The starting design is a 64-residue, three-helix minibinder against a site-specific integrase from Sulfurimonas. Every structure and binding outcome here is computed, not measured.

Target: MKIQRIKKSITEKEYKKLMAYARGDEDIKEFNQKRFFKIFSLLYYSGLRVNEITQIKYSHVDDIIQNGETVVISHKTKMERVLYFSESAIKEIKKYFTYAENELDNFCITSWGNPKKTFHEISLIQLVNKYMKQILGTGFTSHSFRQGLITEMGSRSVNPRIIQSFIGHKNINTTLGYIRPTEDDIKNSLVR

Starting design: MKTKEEAKYDFSLLMAYLEGMKEKFGKEFTLEPLEEILEYFSKEYEDKELFNEGANYIKEYFNN

Modelled complex:
Amino acid sequence: MKIQRIKKSITEKEYKKLMAYARGDEDIKEFNQKRFFKIFSLLYYSGLRVNEITQIKYSHVDDIIQNGETVVISHKTKMERVLYFSESAIKEIKKYFTYAENELDNFCITSWGNPKKTFHEISLIQLVNKYMKQILGTGFTSHSFRQGLITEMGSRSVNPRIIQSFIGHKNINTTLGYIRPTEDDIKNSLVR
Amino acid sequence: MKTKEEAKYDFSLLMAYLEGMKEKFGKEFTLEPLEEILEYFSKEYEDKELFNEGANYIKEYFNN
């Protein structure tokens, strides 16, 4: 088996460049600009795959803002997974997400005109890859976000059991068994 | 159960983790964490041939 070589990784520098580009683009339509901020802030801070981003509702974002965490359910496995967010991530996410209480069941990432219908998965991957190539250059894809996060986890010597859970998209508590890092260690390991 | 494509992606992320460690530790980087990580991952694969292919690729990649 040849393992596909990982493209370039996203660090804070690349994230800031993406956001600054969209902020400074005077030709971008407001809807597209707001959607850009939602997509890339979630990809950068959550460690989610793009297909998981399409499933995020404002109720998840509300959980993140109120509690610093949210529960996602894998569409494929139906297993629950907890996502953790640092205070700085919460502050950044708050900038880009505005919603009323009656919108909590709406998807965050939509095409024009239908908040009840999420963006198509393949189309979102293509859109993300197009923006990243345009702004950052060749070698960056939607995969670069999770790759950047886990490379940083490596440089911080994050516990291998946490890495297993992150890579496998599993509930961290069911993976750890008898030997547990502290809850603070788990949270600090999974956030940017 | 994981497909071959999902397994390739998982192993590519494991390589990125180890590259992060190598960047931090430089000449002091060792493969000791790799053996522990591979033990944990082996439990997620029913297809042991697929797992062994990925594990061997990673071991060869980082072997100095």

Binder helix 1 lies along target H143 to S155, with binder L13 and Y17 meeting target I150. Helix 2 covers target P160 to I167, while helices 1 and 3 share target M1, I3 and R5.

## Round 1

Problem: Binder A16 hydrogen-bonds through its backbone to target T151, and binder E36 grazes target P160. Does A16->E/E36->P improve binding, or is it a liability?

Solution: It is a predicted liability, with no reliable pose. Glutamate may crowd the interface, or proline may disrupt helix 2.

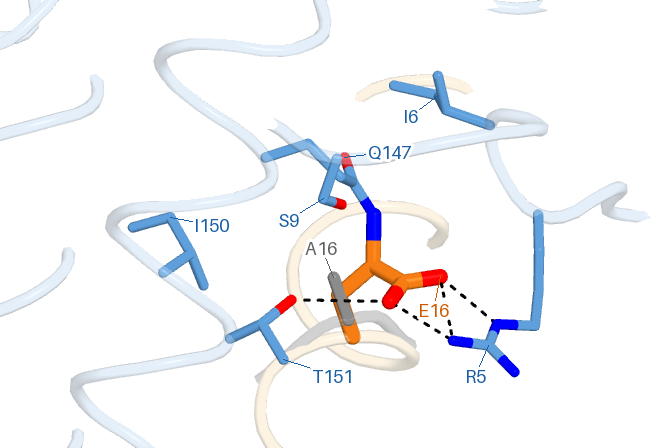
A16->E is shown near target I150 and T151, with the old side chain gray, the new orange and target residues blue. These views use one predicted model apiece and draw its polar contacts as dashes; the discussion ignores those that don't recur across predictions.

## Round 2

Problem: Binder Y17 rests against target I150, M153, G154 and I163 and hydrogen-bonds to the V158 backbone. Binder M21 also meets G154. Is there any benefit from Y17->V/M21->L?

Solution: None; predicted binding falls, and the placement is uncertain. Valine probably cannot match tyrosine's reach.

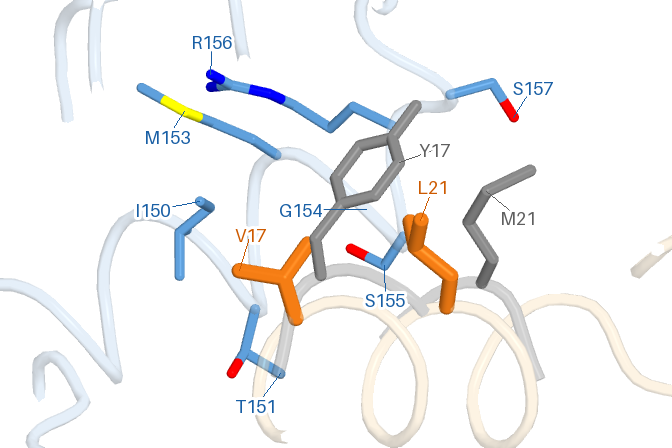
Y17->V/M21->L is overlaid on the earlier pose beside target M153 and G154.

## Round 3

Problem: Binder Y17 occupies that same patch, while E19 forms a salt bridge with target R5. Binder E36 grazes target P160, and binder E53 hydrogen-bonds to target M1. Is Y17->W/E19->T/E36->D/E53->R worse than the running best?

Solution: Yes, predicted binding is far worse. No dependable pose emerges, but tryptophan's bulk or the missing salt bridge could contribute.

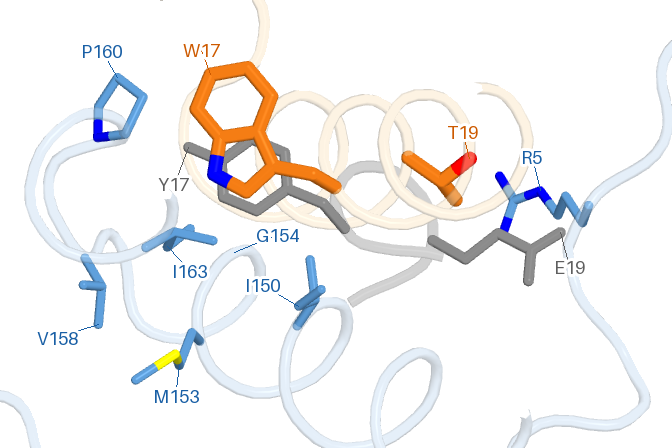
Y17->W/E19->T appears with target R5, M153 and I163.

## Round 4

Problem: Binder K8, E19, M21 and Y57 contact target M1, R5, G154 and I3, respectively. Would K8->M/E19->N/M21->I/Y57->K mature affinity?

Solution: No, it erodes predicted affinity and leaves the pose unresolved. Removing the charge opposite target R5 is again a possible cause.

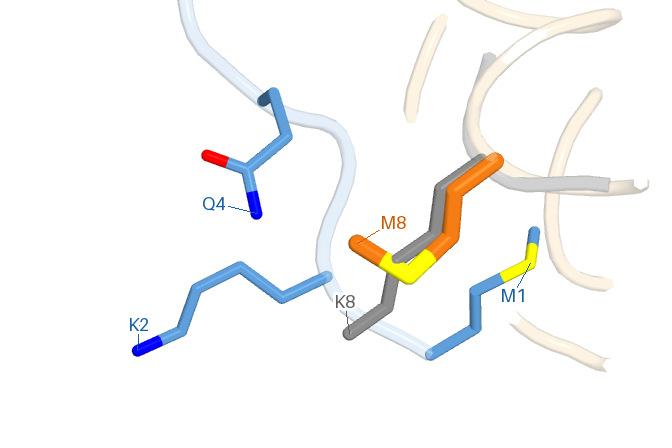
K8->M appears beside target M1, K2 and Q4.

## Round 5

Problem: Binder G20 skims target T151, G154 and S155, and binder I37 rests on target P160. Does G20->N/I37->Y retain less affinity than the running best?

Solution: Yes, it is predicted to retain less, with no trustworthy pose. Either larger side chain may lack room.

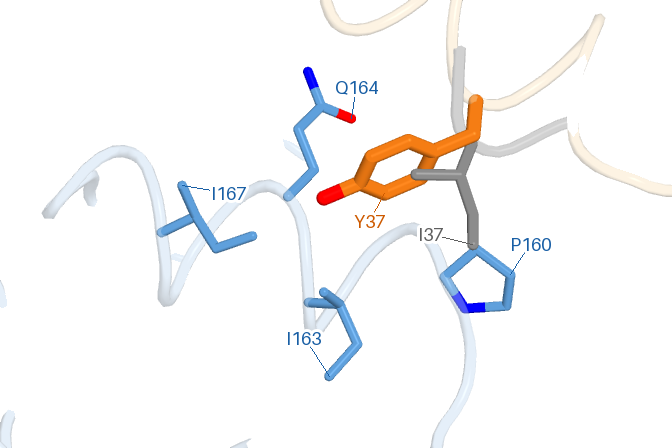
I37->Y is overlaid on the earlier pose near target P160 and I163.

## Round 6

Problem: Binder F25 brushes target S157, and binder E44 hydrogen-bonds to target Q164. Imagine changing only F25->H/E44->D. How would affinity compare?

Solution: Predicted affinity is higher, making this the running best. H25 still only brushes S157, while D44 trades the hydrogen bond for a salt bridge with target K170. Binder I58 loses contact with target I3. The new charge pair may help, though neither replacement is tested alone.

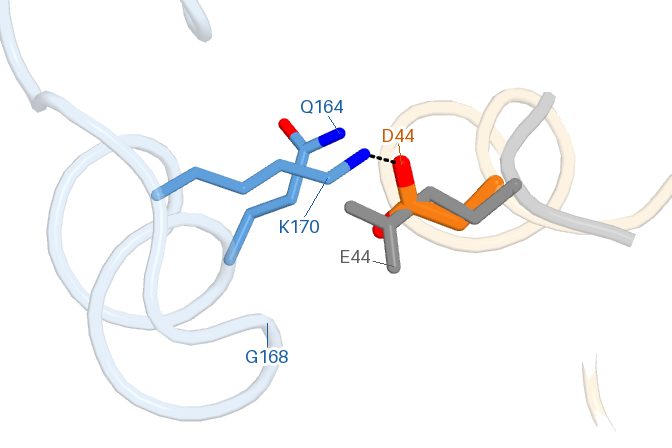
E44->D appears with target Q164, G168 and K170.

## Round 7

Problem: Binder K43 has no lasting target contact, and binder Y57 leans on target I3. Does K43->H/Y57->L improve binding, or is it a liability?

Solution: It is a computed liability. L57 meets target M1 and I3, and binder G20 and D44 gain hydrogen bonds to target S155 and Q164. These contacts do not explain the decline.

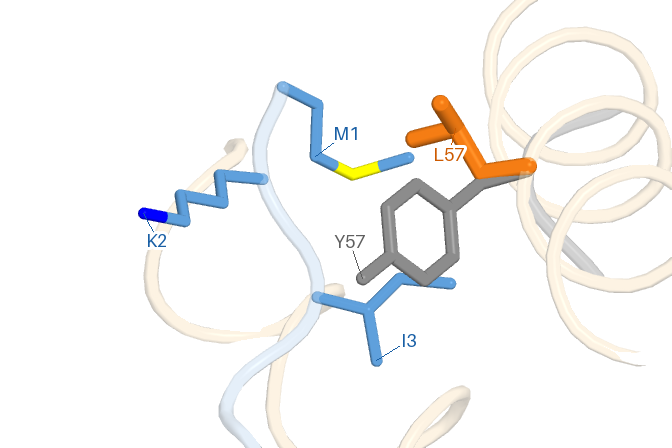
Y57->L appears beside target M1 and I3.

## Round 8

Problem: Binder M15 touches target I3, and binder Y17 fills the patch around target M153. Is there any benefit from M15->F/Y17->S?

Solution: None; predicted binding drops sharply, without a credible pose. Serine likely leaves tyrosine's space empty, although phenylalanine may also interfere.

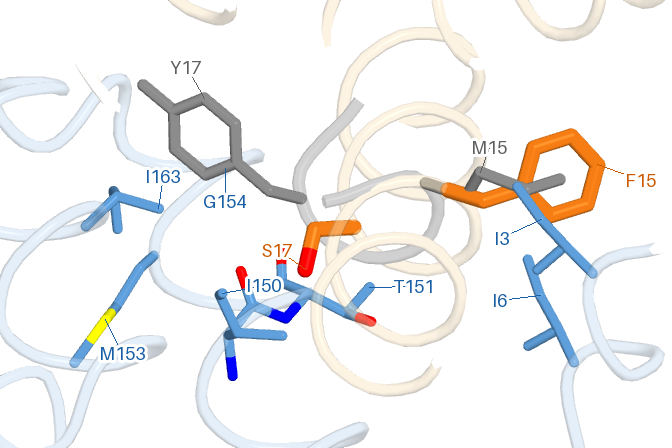
M15->F/Y17->S is overlaid on the earlier pose near target I3, M153 and I163.

## Round 9

Problem: Binder Y9 now hydrogen-bonds to target Q4 and lies against Q4 and H143. Binder G54 skims target M1 and I3. Is Y9->E/G54->V worse than the running best?

Solution: Yes, modelled binding is worse. E9 forms salt bridges with target R49 and R146, and V54 nestles against target M1 and I3. However, binder D44 loses its salt bridge and binder E53 its packing against M1. Those losses, or the missing aromatic ring, may outweigh the gains.

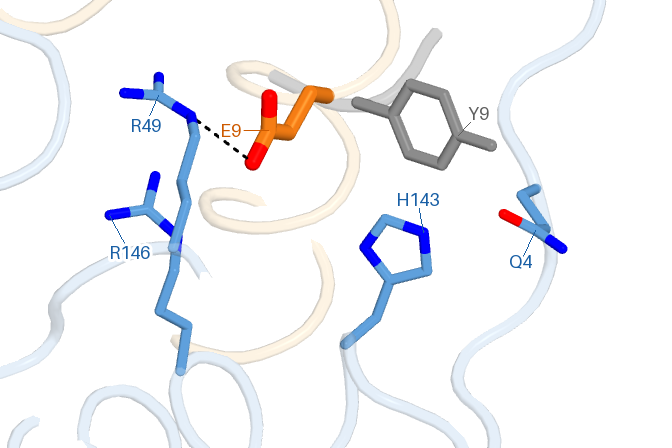
Y9->E appears among target Q4, R49, H143 and R146.

## Round 10

Problem: Binder F11 and L14 make nonpolar contacts with target I3 and I167, respectively. Would F11->K/L14->F mature affinity?

Solution: No, predicted affinity erodes severely, and the placement is unclear. Lysine may put charge in a greasy environment, or phenylalanine may overfill its site.

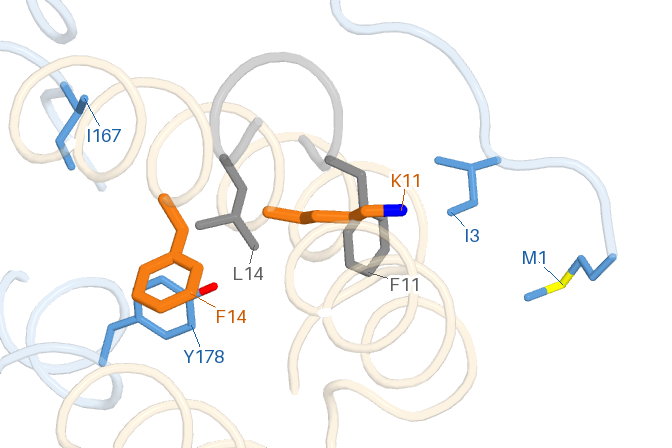
F11->K/L14->F appears with target I3 and I167.

## Round 11

Problem: Binder Y9 contacts target Q4 and H143, while binder D10, M15 and D44 meet target I167, I3 and K170, respectively. Does Y9->R/D10->T/M15->N/D44->K retain less affinity?

Solution: Yes, far less is predicted, with no reliable pose. The added positive charges may repel target R49, R146 and K170.

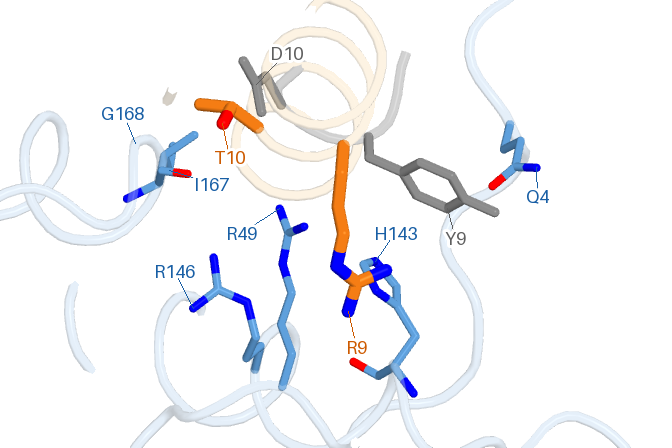
Y9->R/D10->T is overlaid on the earlier pose near target R49, R146 and I167.

## Round 12

Problem: Binder K2, in a loop, grazes target G168, and binder L14 rests against target I167. How would affinity compare with only K2->I/L14->I changed?

Solution: Computed affinity is higher, and both replacements join the running best. I2 settles against target H169, while I14 only brushes I167. Binder D10 gains a hydrogen bond and packing with H169, binder E36 meets target P160 more closely, and binder D44 loses its salt bridge. Engaging H169 plausibly explains the gain.

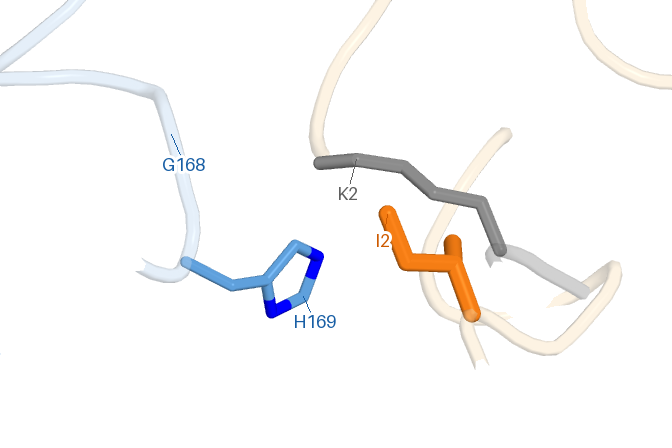
K2->I appears beside target G168 and H169.

## Round 13

Problem: Binder Y9 now contacts target H143 and hydrogen-bonds to target R146, while binder Y17 keeps its patch around target M153. Does Y9->R/Y17->D improve binding, or is it a liability?

Solution: It is a large predicted liability, leaving no dependable pose. Arginine may be repelled by R146, and aspartate probably suits the nonpolar patch poorly.

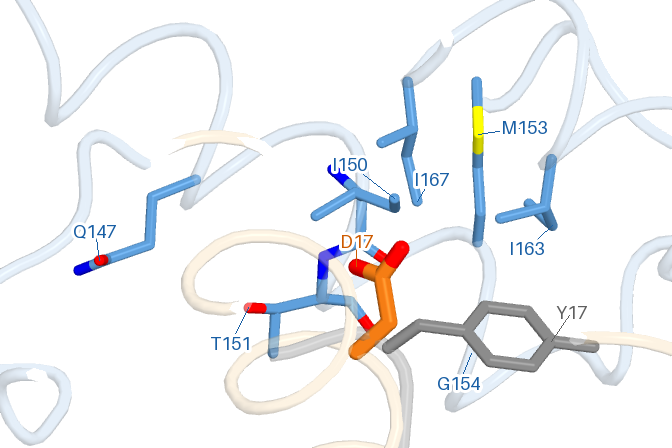
Y17->D is overlaid on the earlier pose near target I150, M153 and I163.

## Round 14

Problem: Binder P33 skims target P160, and binder Y40 lies against target R161 and Q164. Is there any benefit from P33->R/Y40->L?

Solution: Yes, a predicted benefit, so both carry forward. R33 makes no lasting contact, while L40 meets target P160, R161 and Q164, with a backbone hydrogen bond to Q164. Binder H25 and F41 gain contacts with target S155 and I163, though binder Y9, E36 and Y57 each lose an interaction. Leucine may fit better, or removing proline may steady helix 2.

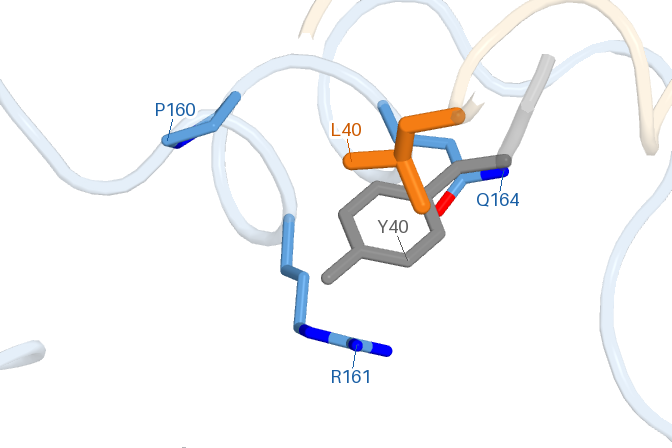
Y40->L appears with target P160, R161 and Q164.

## Round 15

Problem: Binder L13 touches target H143, R146, I150 and I167. Binder M21, I37 and D44 meet target G154, P160 and Q164, respectively. Is L13->E/M21->V/I37->L/D44->E worse than the running best?

Solution: No, it is predicted to bind better and becomes the running best. E13 forms salt bridges with target R49 and R146 while still touching I150 and I167. V21 keeps target G154, and L37 adds target I163. The restored E44 hydrogen-bonds to target Q164 and the H169 backbone, and touches G168 and K170. Pairing charges while preserving packing may help, but no replacement is isolated.

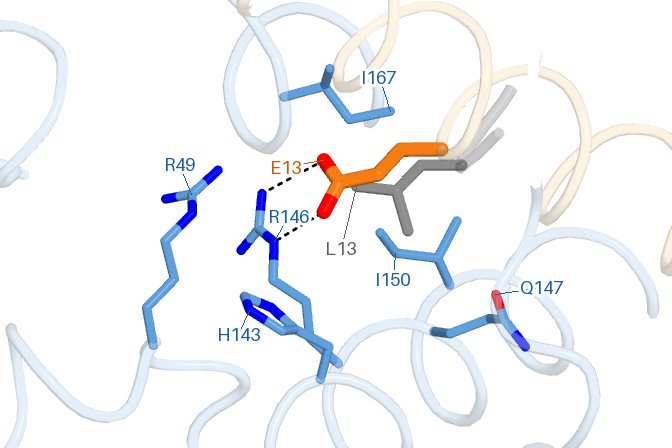
L13->E appears among target R49, R146, I150 and I167.

## What this target wants

The best design overall is predicted to bind far better than the start, with a confidently modelled interface. It carries K2->I/L13->E/L14->I/M21->V/F25->H/P33->R/I37->L/Y40->L.

Final design: MITKEEAKYDFSEIMAYLEGVKEKHGKEFTLERLEELLELFSKEYEDKELFNEGANYIKEYFNN

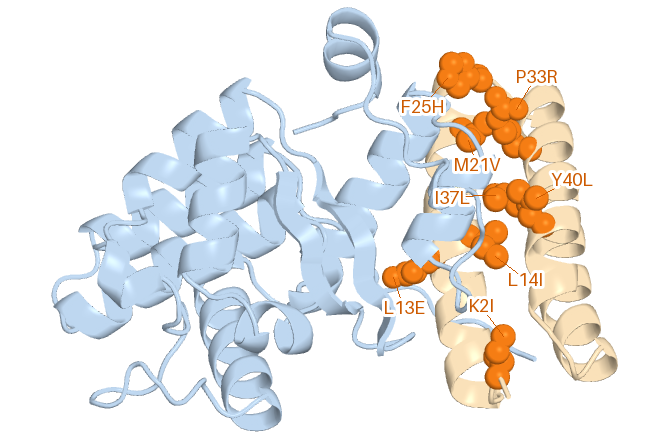
The final complex shows the target in pale blue, the binder in pale orange and the changed side chains as orange spheres.

Because replacements always come in groups, preferences at single positions are inferences. The predictions favor keeping binder Y17, which combines nonpolar packing with a hydrogen bond to the target V158 backbone; every variant replacing it fares worse. They favor hydrophobic binder F11, M15 and Y57 around target I3, leucines at binder 37 and 40 over target P160, and binder I2 against target H169.

Around this core, they favor acidic partners: binder E13 for target R49 and R146, E19 for target R5, D10 for target K76 and H169, and E44 or D44 near target Q164 and K170. Salt bridges alone are no guarantee, and binder position 9 fares best as tyrosine. The predictions argue against positive charge at binder 9, 11 and 44, larger residues at 16 and 20, and proline at 36.